Nanobody changes against the YopX domain-containing protein from Deinococcus

The target is a YopX protein domain-containing protein from Deinococcus, and the sequence used may be one domain of it: MGTFDILVIPQRCEQCRNIVENRYQFKYGTPWQKEFSLGDDVNWEGNPIRWNGRPIPGLIVADAEIEPYPDCKFEYESSVIYIDNGKFIGAGRNSGRFQFGQDDYALPIESYRPLQFEEATQGVSE
The binder is a nanobody, numbered like the target by simple position along the chain, and it starts as: QVQLQESGGGLVQPGGSLRLSCAASGSGFSSYVLGWYRQPPGKQREWVATILPPGTTFYADSVKGRFAISRDNAKNTVYLQMNDLKPEDTAVYYCNARHNGDSSWGQGTQVTVSS

Folding the sequences together gives this model.
């Protein structure tokens, strides 16, 4: 199954240091090549035979792969998406912390430290 | 699917200001993640700014401090206030709305900053 969804998140690029719109491909849920944002629900609609995994309550990480940013081509070796009770709350580099088996699309975790958004959210108010 | 219509583009001198508007049809606007993107002449579309439903904002570094994204949920409208405009801001500007996997785009509005 090559079908995936995309989580779209503004983040500071580790290589070029620009704030960019990162795109993380993932398969947890019912992928239909749709684009999700922070706060959205994981999609479990459709035929359950097409489900990747099952809804896992609580705080979890899903296996993911970042798309290269076009101008910088930066990418992680592997990535994860953080999900809290079915809602997307973040994403980043795996850094070897999480091991996904062949059929493990997501794993429960005990804690997540959110990305630092303060610099990205301090825009000009007009 | 939500339908989006941008307005407010035009020709402006360097250092000038414009305010773009994007009106959305349908219900549920207050739950949308809204963004502005732009496509400069001969270049790929690039992200400009995002506003989340709670009001948190994000900006590309090239526009931070000059542009401000805002939303008016009562009018189903997202805005981009553009100040201190530069020739490199010349582009077609698009608004985007996302909700739970659904994504919609406007048709775009031209902004031209004469050098």
């Amino acid at each position: 199954m090559g079908t995936f969804d995309i989580l779209v998140i503004p983040q500071r690029c580790e290589q070029c240091r620009n704030i960019v719109e990162n795109r993380y491909q993932f398969k947890y849920g019912t992928p239909w090549q749709k684009e999700f944002s922070l706060g959205d629900d994981v999609n479990w609609e459709g035929n359950p035979i097409r489900w990747n995994g099952r809804p896992i309550p609580g705080l979890i990480v899903a296996d993911a792969e970042i798309e290269p940013y076009p101008d910088c081509k930066f990418e992680y070796e592997s990535s994860v998406i953080y999900i809290d009770n079915g809602k997307f709350i973040g994403a980043g580099r795996n850094s070897g912390r999480f091991q996904f088996g062949q059929d493990d699309y997501a794993l429960p975790i005990e804690s997540y430290r959110p990305l630092q958004f303060e610099e990205a959210t301090q825009g000009v108010s007009e | 699917q939500v339908q989006l219509q941008e307005s407010g583009g035009g020709l402006v001198q360097p250092g000038g200001s414009l305010r773009l508007s994007c009106a959305a049809s349908g219900s549920g606007f207050s739950s949308y993640v809204l963004g502005w993107y732009r496509q400069p002449p001969g270049k790929q579309r690039e992200w400009v700014a995002t506003i989340l439903p709670p009001g948190t904002t994000f900006y590309a570094d090239s526009v931070k401090g000059r542009f401000a994204i805002s939303r008016d949920n009562a009018k189903n409208t997202v805005y981009l206030q553009m100040n201190d405009l530069k020739p490199e801001d010349t582009a077609v500007y698009y608004c985007n709305a996302r909700h739970n996997g659904d994504s919609s785009w406007g048709q775009g509005t031209q902004v031209t900053v004469s050098s």
Structures and outcomes here are all computed by a prediction model, not measured, and real binding may differ.

Round 1 tests H99D/N100D against the reference, meaning the best design so far, which at this point is the starting nanobody. Both positions are in CDR3, the third binding loop. His99 only grazes the target's Asp40, while Asn100 sits against Asp40, hydrogen-bonds to it through its own backbone, and uses its side chain to bond the backbone of Asp41. Predicted binding is far weaker, and the reference stays. The model finds no reliable placement for the variant, so its contacts are unknown. A likely reason is charge: two new acids would face two target acids.

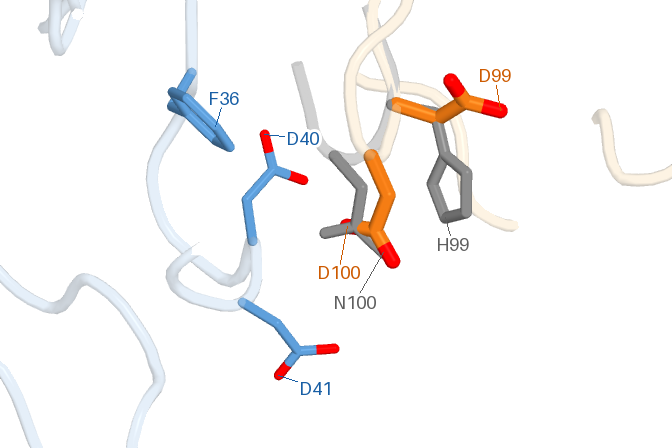
Close-up of H99D/N100D laid onto the earlier design's pose, with the old side chains in gray, the new ones in orange and the target's Phe36, Asp40 and Asp41 in blue. Throughout, dashed lines are the polar contacts of just the one model drawn; the text follows the consensus of the predictions, so the two can differ.

Round 2 moves along the same loop with G101A/D102E. Gly101 lies lightly against the target's Lys34, Glu35, Phe36 and Asp40, and Asp102 forms a salt bridge with Lys34. The pair is predicted to be severely damaging, so the reference is unchanged. No dependable pose emerges. Glutamate keeps the negative charge that Lys34 calls for, so charge alone does not explain the loss; the extra bulk at either position may disturb a close fit.

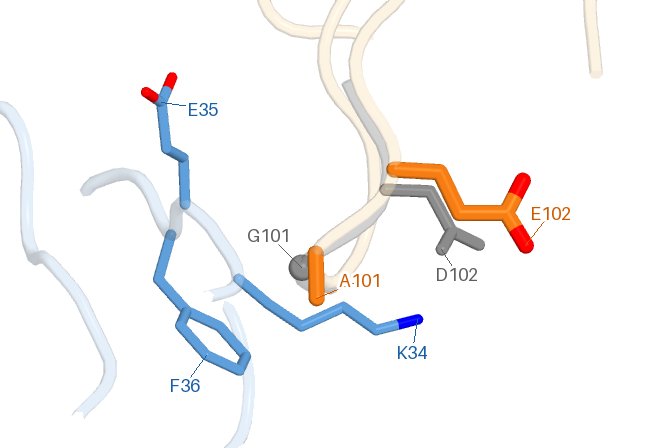
Close-up of G101A/D102E with the target's Lys34, Glu35 and Phe36.

Round 3 combines V33S in CDR1 with G101Y in CDR3. Val33 rests on the target's Ser37, and Gly101 has the same light contacts as before. This variant is expected to be a much weaker binder and is not kept. Its binding position cannot be modelled with confidence. Tyrosine is far larger than glycine, and crowding is a plausible cause, though the change at 33 could contribute.

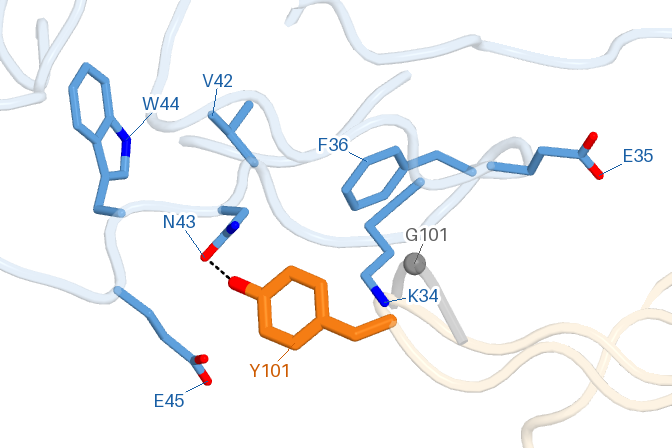
Close-up of G101Y with target residues including Lys34, Phe36, Asn43 and Glu45.

Round 4 makes F58L in CDR2 and H99F in CDR3. Phe58 lies on the target's Pro10, Ala120 and Thr121, while His99 just reaches Asp40. The predicted effect is strongly negative, and the reference carries on as it was. The model gives no trustworthy contacts for either new residue. Leucine is still greasy but lacks an aromatic ring to lay against Pro10, which may matter; phenylalanine also brings a nonpolar group towards the acidic Asp40.

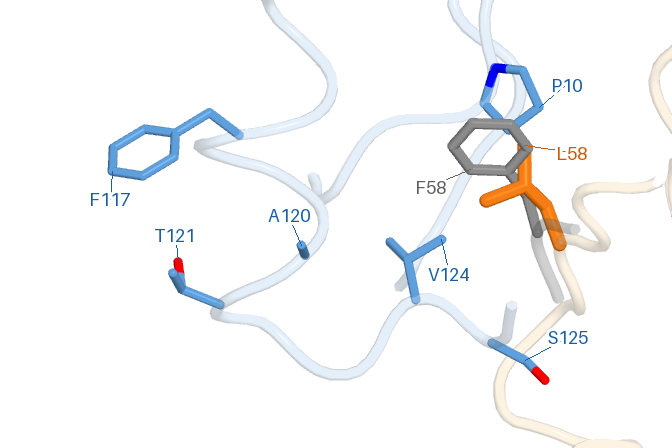
Close-up of F58L with target residues including Pro10, Ala120 and Thr121.

Round 5 puts asparagine at two places, T50N in CDR2 and R98N in CDR3. Thr50 contacts the target's Pro10. Arg98 lies along Val8 and Glu35 and makes a salt bridge with Glu21. Predicted binding drops sharply, so neither change is carried forward. The variant has no well-defined pose. Asparagine has no charge with which to replace arginine's salt bridge, probably a serious loss beside acidic residues.

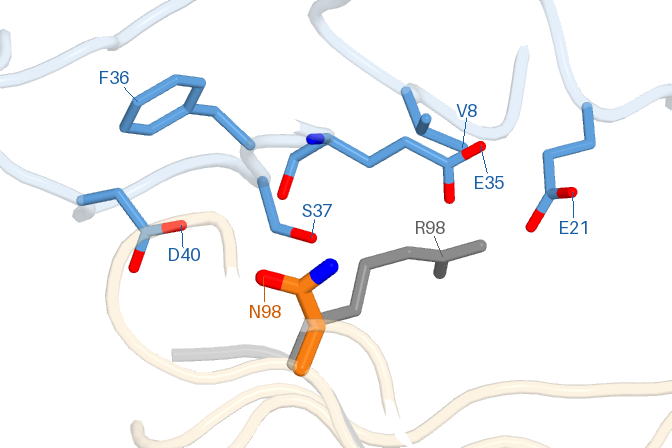
Close-up of R98N laid onto the earlier design's pose, with target residues including Val8, Glu21 and Glu35.

Round 6 tries F58G/N100I. Phe58 covers Pro10, Ala120 and Thr121 on the target, and Asn100 holds Asp40 and the backbone of Asp41. The double variant is predicted to be very harmful, and the reference stands. Again the model cannot place it reliably. Glycine removes the aromatic side chain altogether, and isoleucine cannot hydrogen-bond through its side chain, so either change could plausibly cost binding.

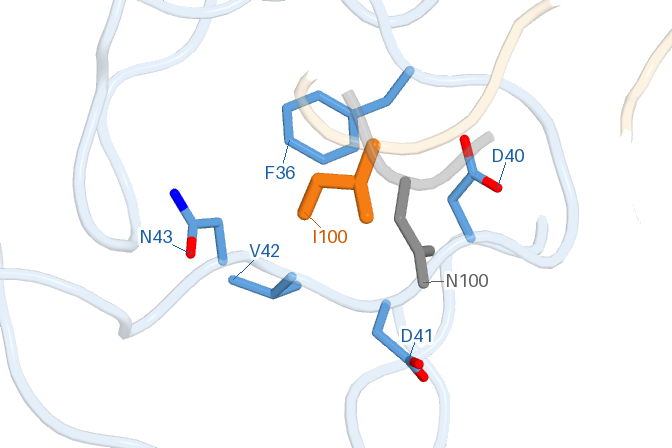
Close-up of N100I laid onto the earlier design's pose, with target residues including Phe36, Asp40 and Asp41.

Round 7 stays within CDR2 with T50G/T56N. Thr50 touches the target's Pro10, and Thr56 makes slight contact with Thr121. The outcome is a much weaker predicted binder, and the reference is kept. No firm pose is available to show what replaces those contacts. Glycine leaves no side chain to meet Pro10, a possible reason, but the share due to T56N is unknown.

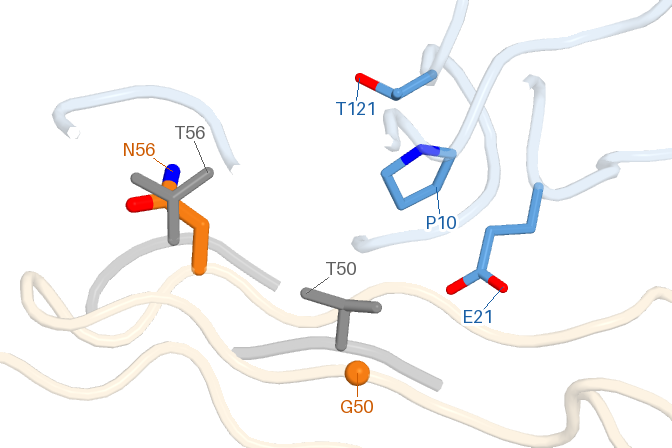
Close-up of T50G/T56N with the target's Pro10, Glu21 and Thr121.

Round 8 pairs Y59T in CDR2 with R98I in CDR3. Tyr59 brushes the target's Ile19; Arg98 supplies the salt bridge to Glu21 and contacts Val8 and Glu35. Together the changes are predicted to be badly damaging, and they are dropped. The modelled pose is too uncertain to read. Isoleucine could suit Val8, but it is uncharged and cannot pair with the nearby acids, which likely counts for more.

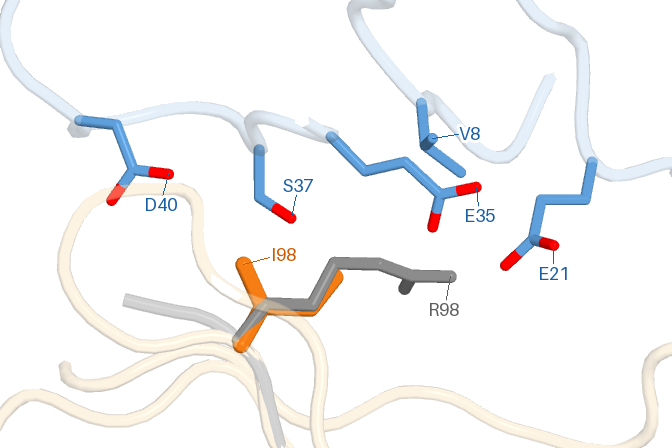
Close-up of R98I laid onto the earlier design's pose, with target residues including Val8, Glu21 and Glu35.

Round 9 makes V33T in CDR1 and P54D in CDR2. Val33 sits on the target's Ser37, while Pro54 has no lasting contact with the target. Predicted binding is stronger, and this double variant becomes the reference. Thr33 still sits on Ser37, and Asp54 still touches nothing steadily. Threonine's hydroxyl may suit the polar serine better than valine does, but the contacts do not settle which change helps.

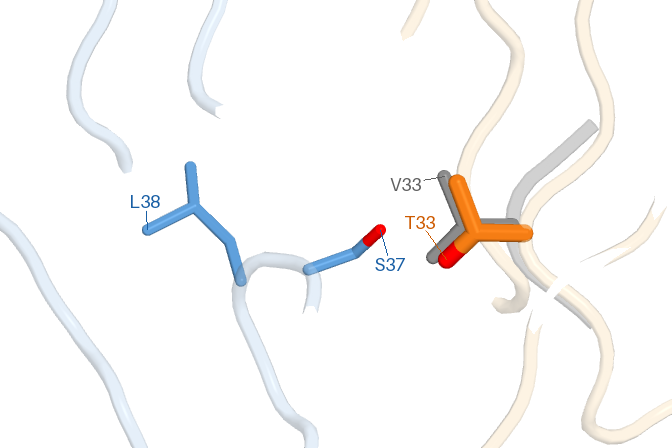
Close-up of V33T with the target's Ser37 and Leu38.

Round 10 brings two large aromatics into CDR3, R98W/H99Y. In the new reference, Arg98 contacts Val8, Glu35 and Phe36 on the target, with its salt bridge now to Glu35 and a hydrogen bond to Ser37. His99 still only skims Asp40. The variant is expected to be a far weaker binder, so the reference remains the round 9 design. The model offers no secure pose. Tryptophan adds aromatic surface but gives up the positive charge, the probable weakness among these acids.

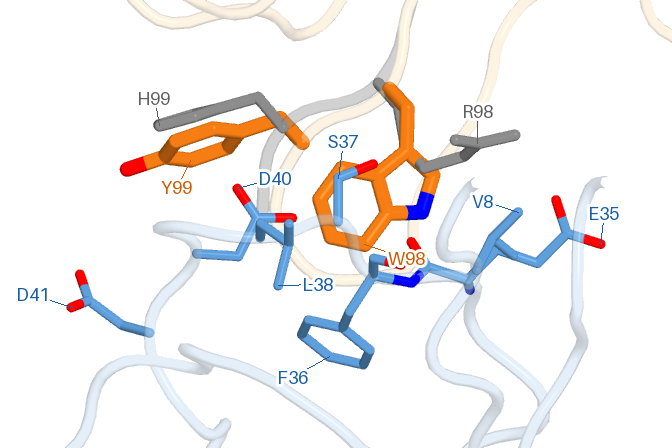
Close-up of R98W/H99Y laid onto the earlier design's pose, with target residues including Glu35, Phe36, Ser37 and Asp40.

Round 11 tests Y59M/G101F. Tyr59 makes a faint contact with the target's Ile19, and Gly101 lies loosely near Lys34, Glu35, Phe36 and Asp40. The predicted effect is heavily negative, and the reference does not change. Where the new side chains settle is unclear. Phenylalanine is much bulkier than glycine and may not fit without disturbing the loop, though Y59M cannot be ruled out as a contributor.

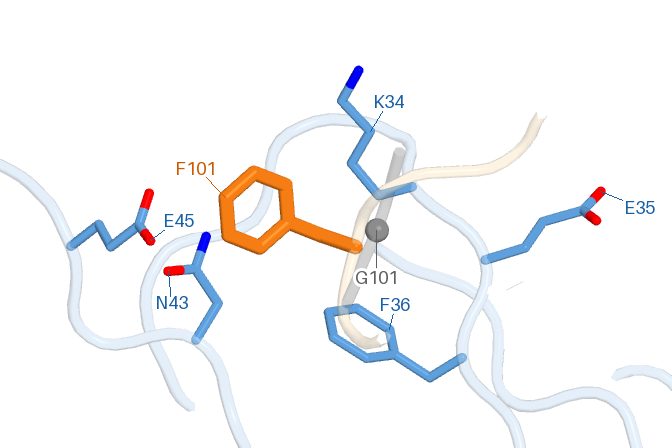
Close-up of G101F with target residues including Lys34, Glu35 and Phe36.

Round 12 changes F58Y in CDR2 and S103T in CDR3. Phe58 now rests on the target's Pro10 and Ala120, and Ser103 has no steady contact. The pair is predicted to be advantageous, and it joins V33T and P54D in the reference. Tyr58 stays against Pro10 but no longer leans on Ala120, while Thr103 lightly meets Glu35. Tyrosine keeps the aromatic ring and adds a polar hydroxyl, which may suit a partly exposed site; the two changes are not separated.

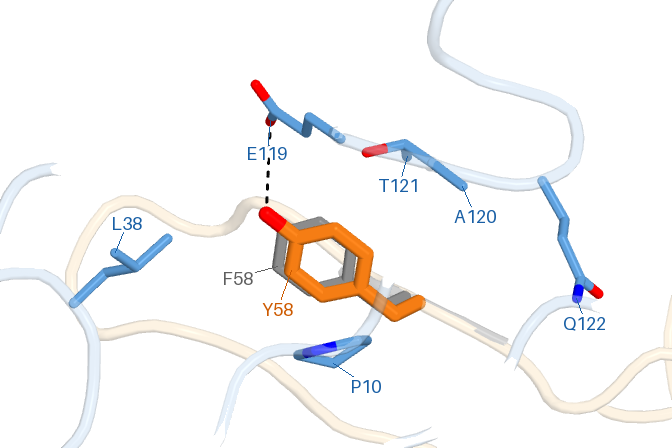
Close-up of F58Y with target residues including Pro10, Ala120 and Thr121.

Round 13 alters two CDR2 positions, T50D/L52F. Thr50 lightly touches the target's Pro10 and Glu21, and Leu52 nestles against Leu38. Predicted binding is much weaker, and the reference is retained. No confident contacts can be given for the variant. Aspartate would bring a negative charge towards Glu21, a likely penalty, while the effect of the larger ring at 52 remains open.

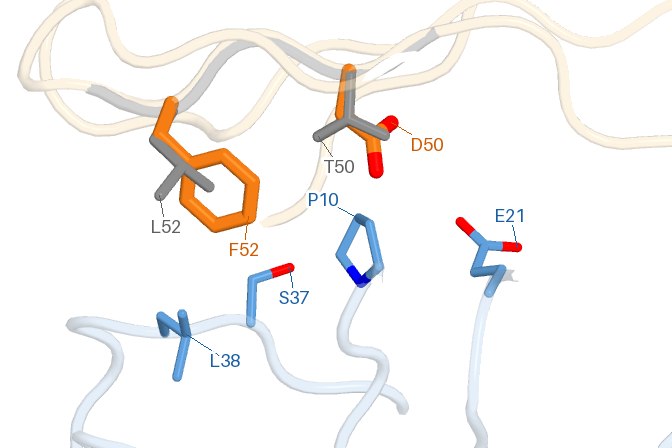
Close-up of T50D/L52F laid onto the earlier design's pose, with the target's Pro10, Glu21, Ser37 and Leu38.

Round 14 makes Y59K in CDR2 and G101W in CDR3. Tyr59 grazes the target's Ile19 and Gln122, and Gly101 sits loosely by Lys34, Glu35, Phe36 and Asp40. This variant is predicted to be highly detrimental and is set aside. Here the new contacts can be read: Lys59 grazes Ile19 and Ser125, and Trp101 presses on Lys34, Phe36, Asn43 and Glu45. Asn100, however, loses its close contact with Asp41. The bulky tryptophan may gain surface at the expense of its neighbor.

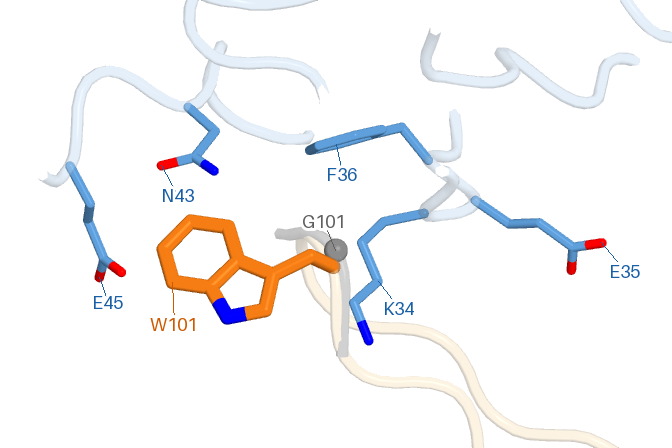
Close-up of G101W with target residues including Lys34, Phe36, Asn43 and Glu45.

Round 15 tries T57I/N100A. Thr57, in CDR2, hydrogen-bonds to the target's Thr121 through its backbone. Asn100 bonds Asp40 through its backbone, and its side chain bonds and lies against Asp41. The variant is expected to be a weaker binder, and the reference stays in place. Ile57 keeps a backbone bond to Thr121 and gains contact with Gln122 and Gly123; Gly55 gains a bond to Gly123, and Asp61 a salt bridge with Arg12. Ala100 keeps only the backbone bond to Asp40. Losing the polar side chain's hold on Asp41 probably outweighs the gains.

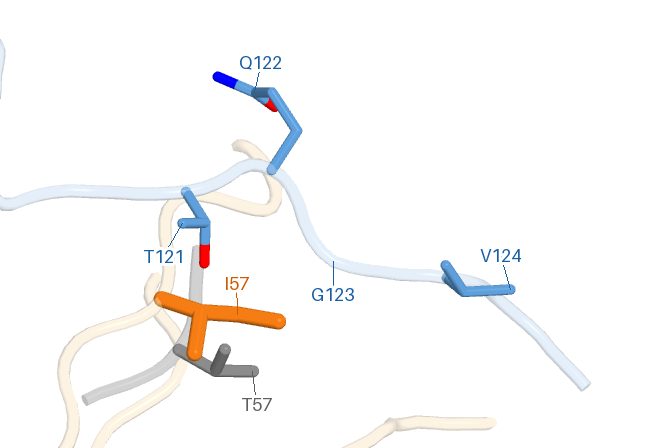
Close-up of T57I with the target's Thr121, Gln122, Gly123 and Val124.

The best design overall is the round 12 reference, carrying V33T/P54D/F58Y/S103T, and it is predicted to bind far more strongly than the starting nanobody: QVQLQESGGGLVQPGGSLRLSCAASGSGFSSYTLGWYRQPPGKQREWVATILPDGTTYYADSVKGRFAISRDNAKNTVYLQMNDLKPEDTAVYYCNARHNGDTSWGQGTQVTVSS

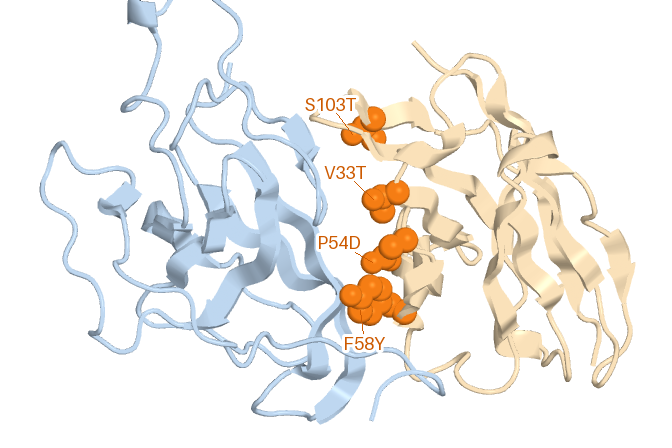
The whole final complex, with the target in pale blue, the binder in pale orange and the side chains that differ from the start as orange spheres.

What the predictions favor is a binder that answers this target's acidic patch with positive charge and hydrogen bonds. Position 98 wants arginine, near Glu21 and Glu35: asparagine, isoleucine and tryptophan all come with large predicted losses, though always beside a second change. Position 100 wants asparagine, whose side chain can bond at Asp41; aspartate, isoleucine and alanine all accompany weaker predictions. Asp102 suits Lys34, and even glutamate there came with a loss, though alongside G101A.

Against Pro10, position 58 favors an aromatic ring, with tyrosine in the best design and leucine and glycine in poor ones. Threonine at 50 is best left alone, and leucine at 52 suits Leu38. At 33, a small threonine beside Ser37 appears in the best design, but its own benefit is unproven. Tyr37 and Trp47, in the framework, also contact Glu21 and the Pro10 strand region and were never varied.

The main things to avoid are added acids near Asp40, Asp41 or Glu21, loss of the charge at 98, and any side chain at 101, where alanine, tyrosine, phenylalanine and tryptophan all sit in much weaker predicted binders. Since every round changes two residues, these are leanings rather than proofs, and the evidence on positions 56, 59 and 99 is too entangled with their partners to give a firm rule.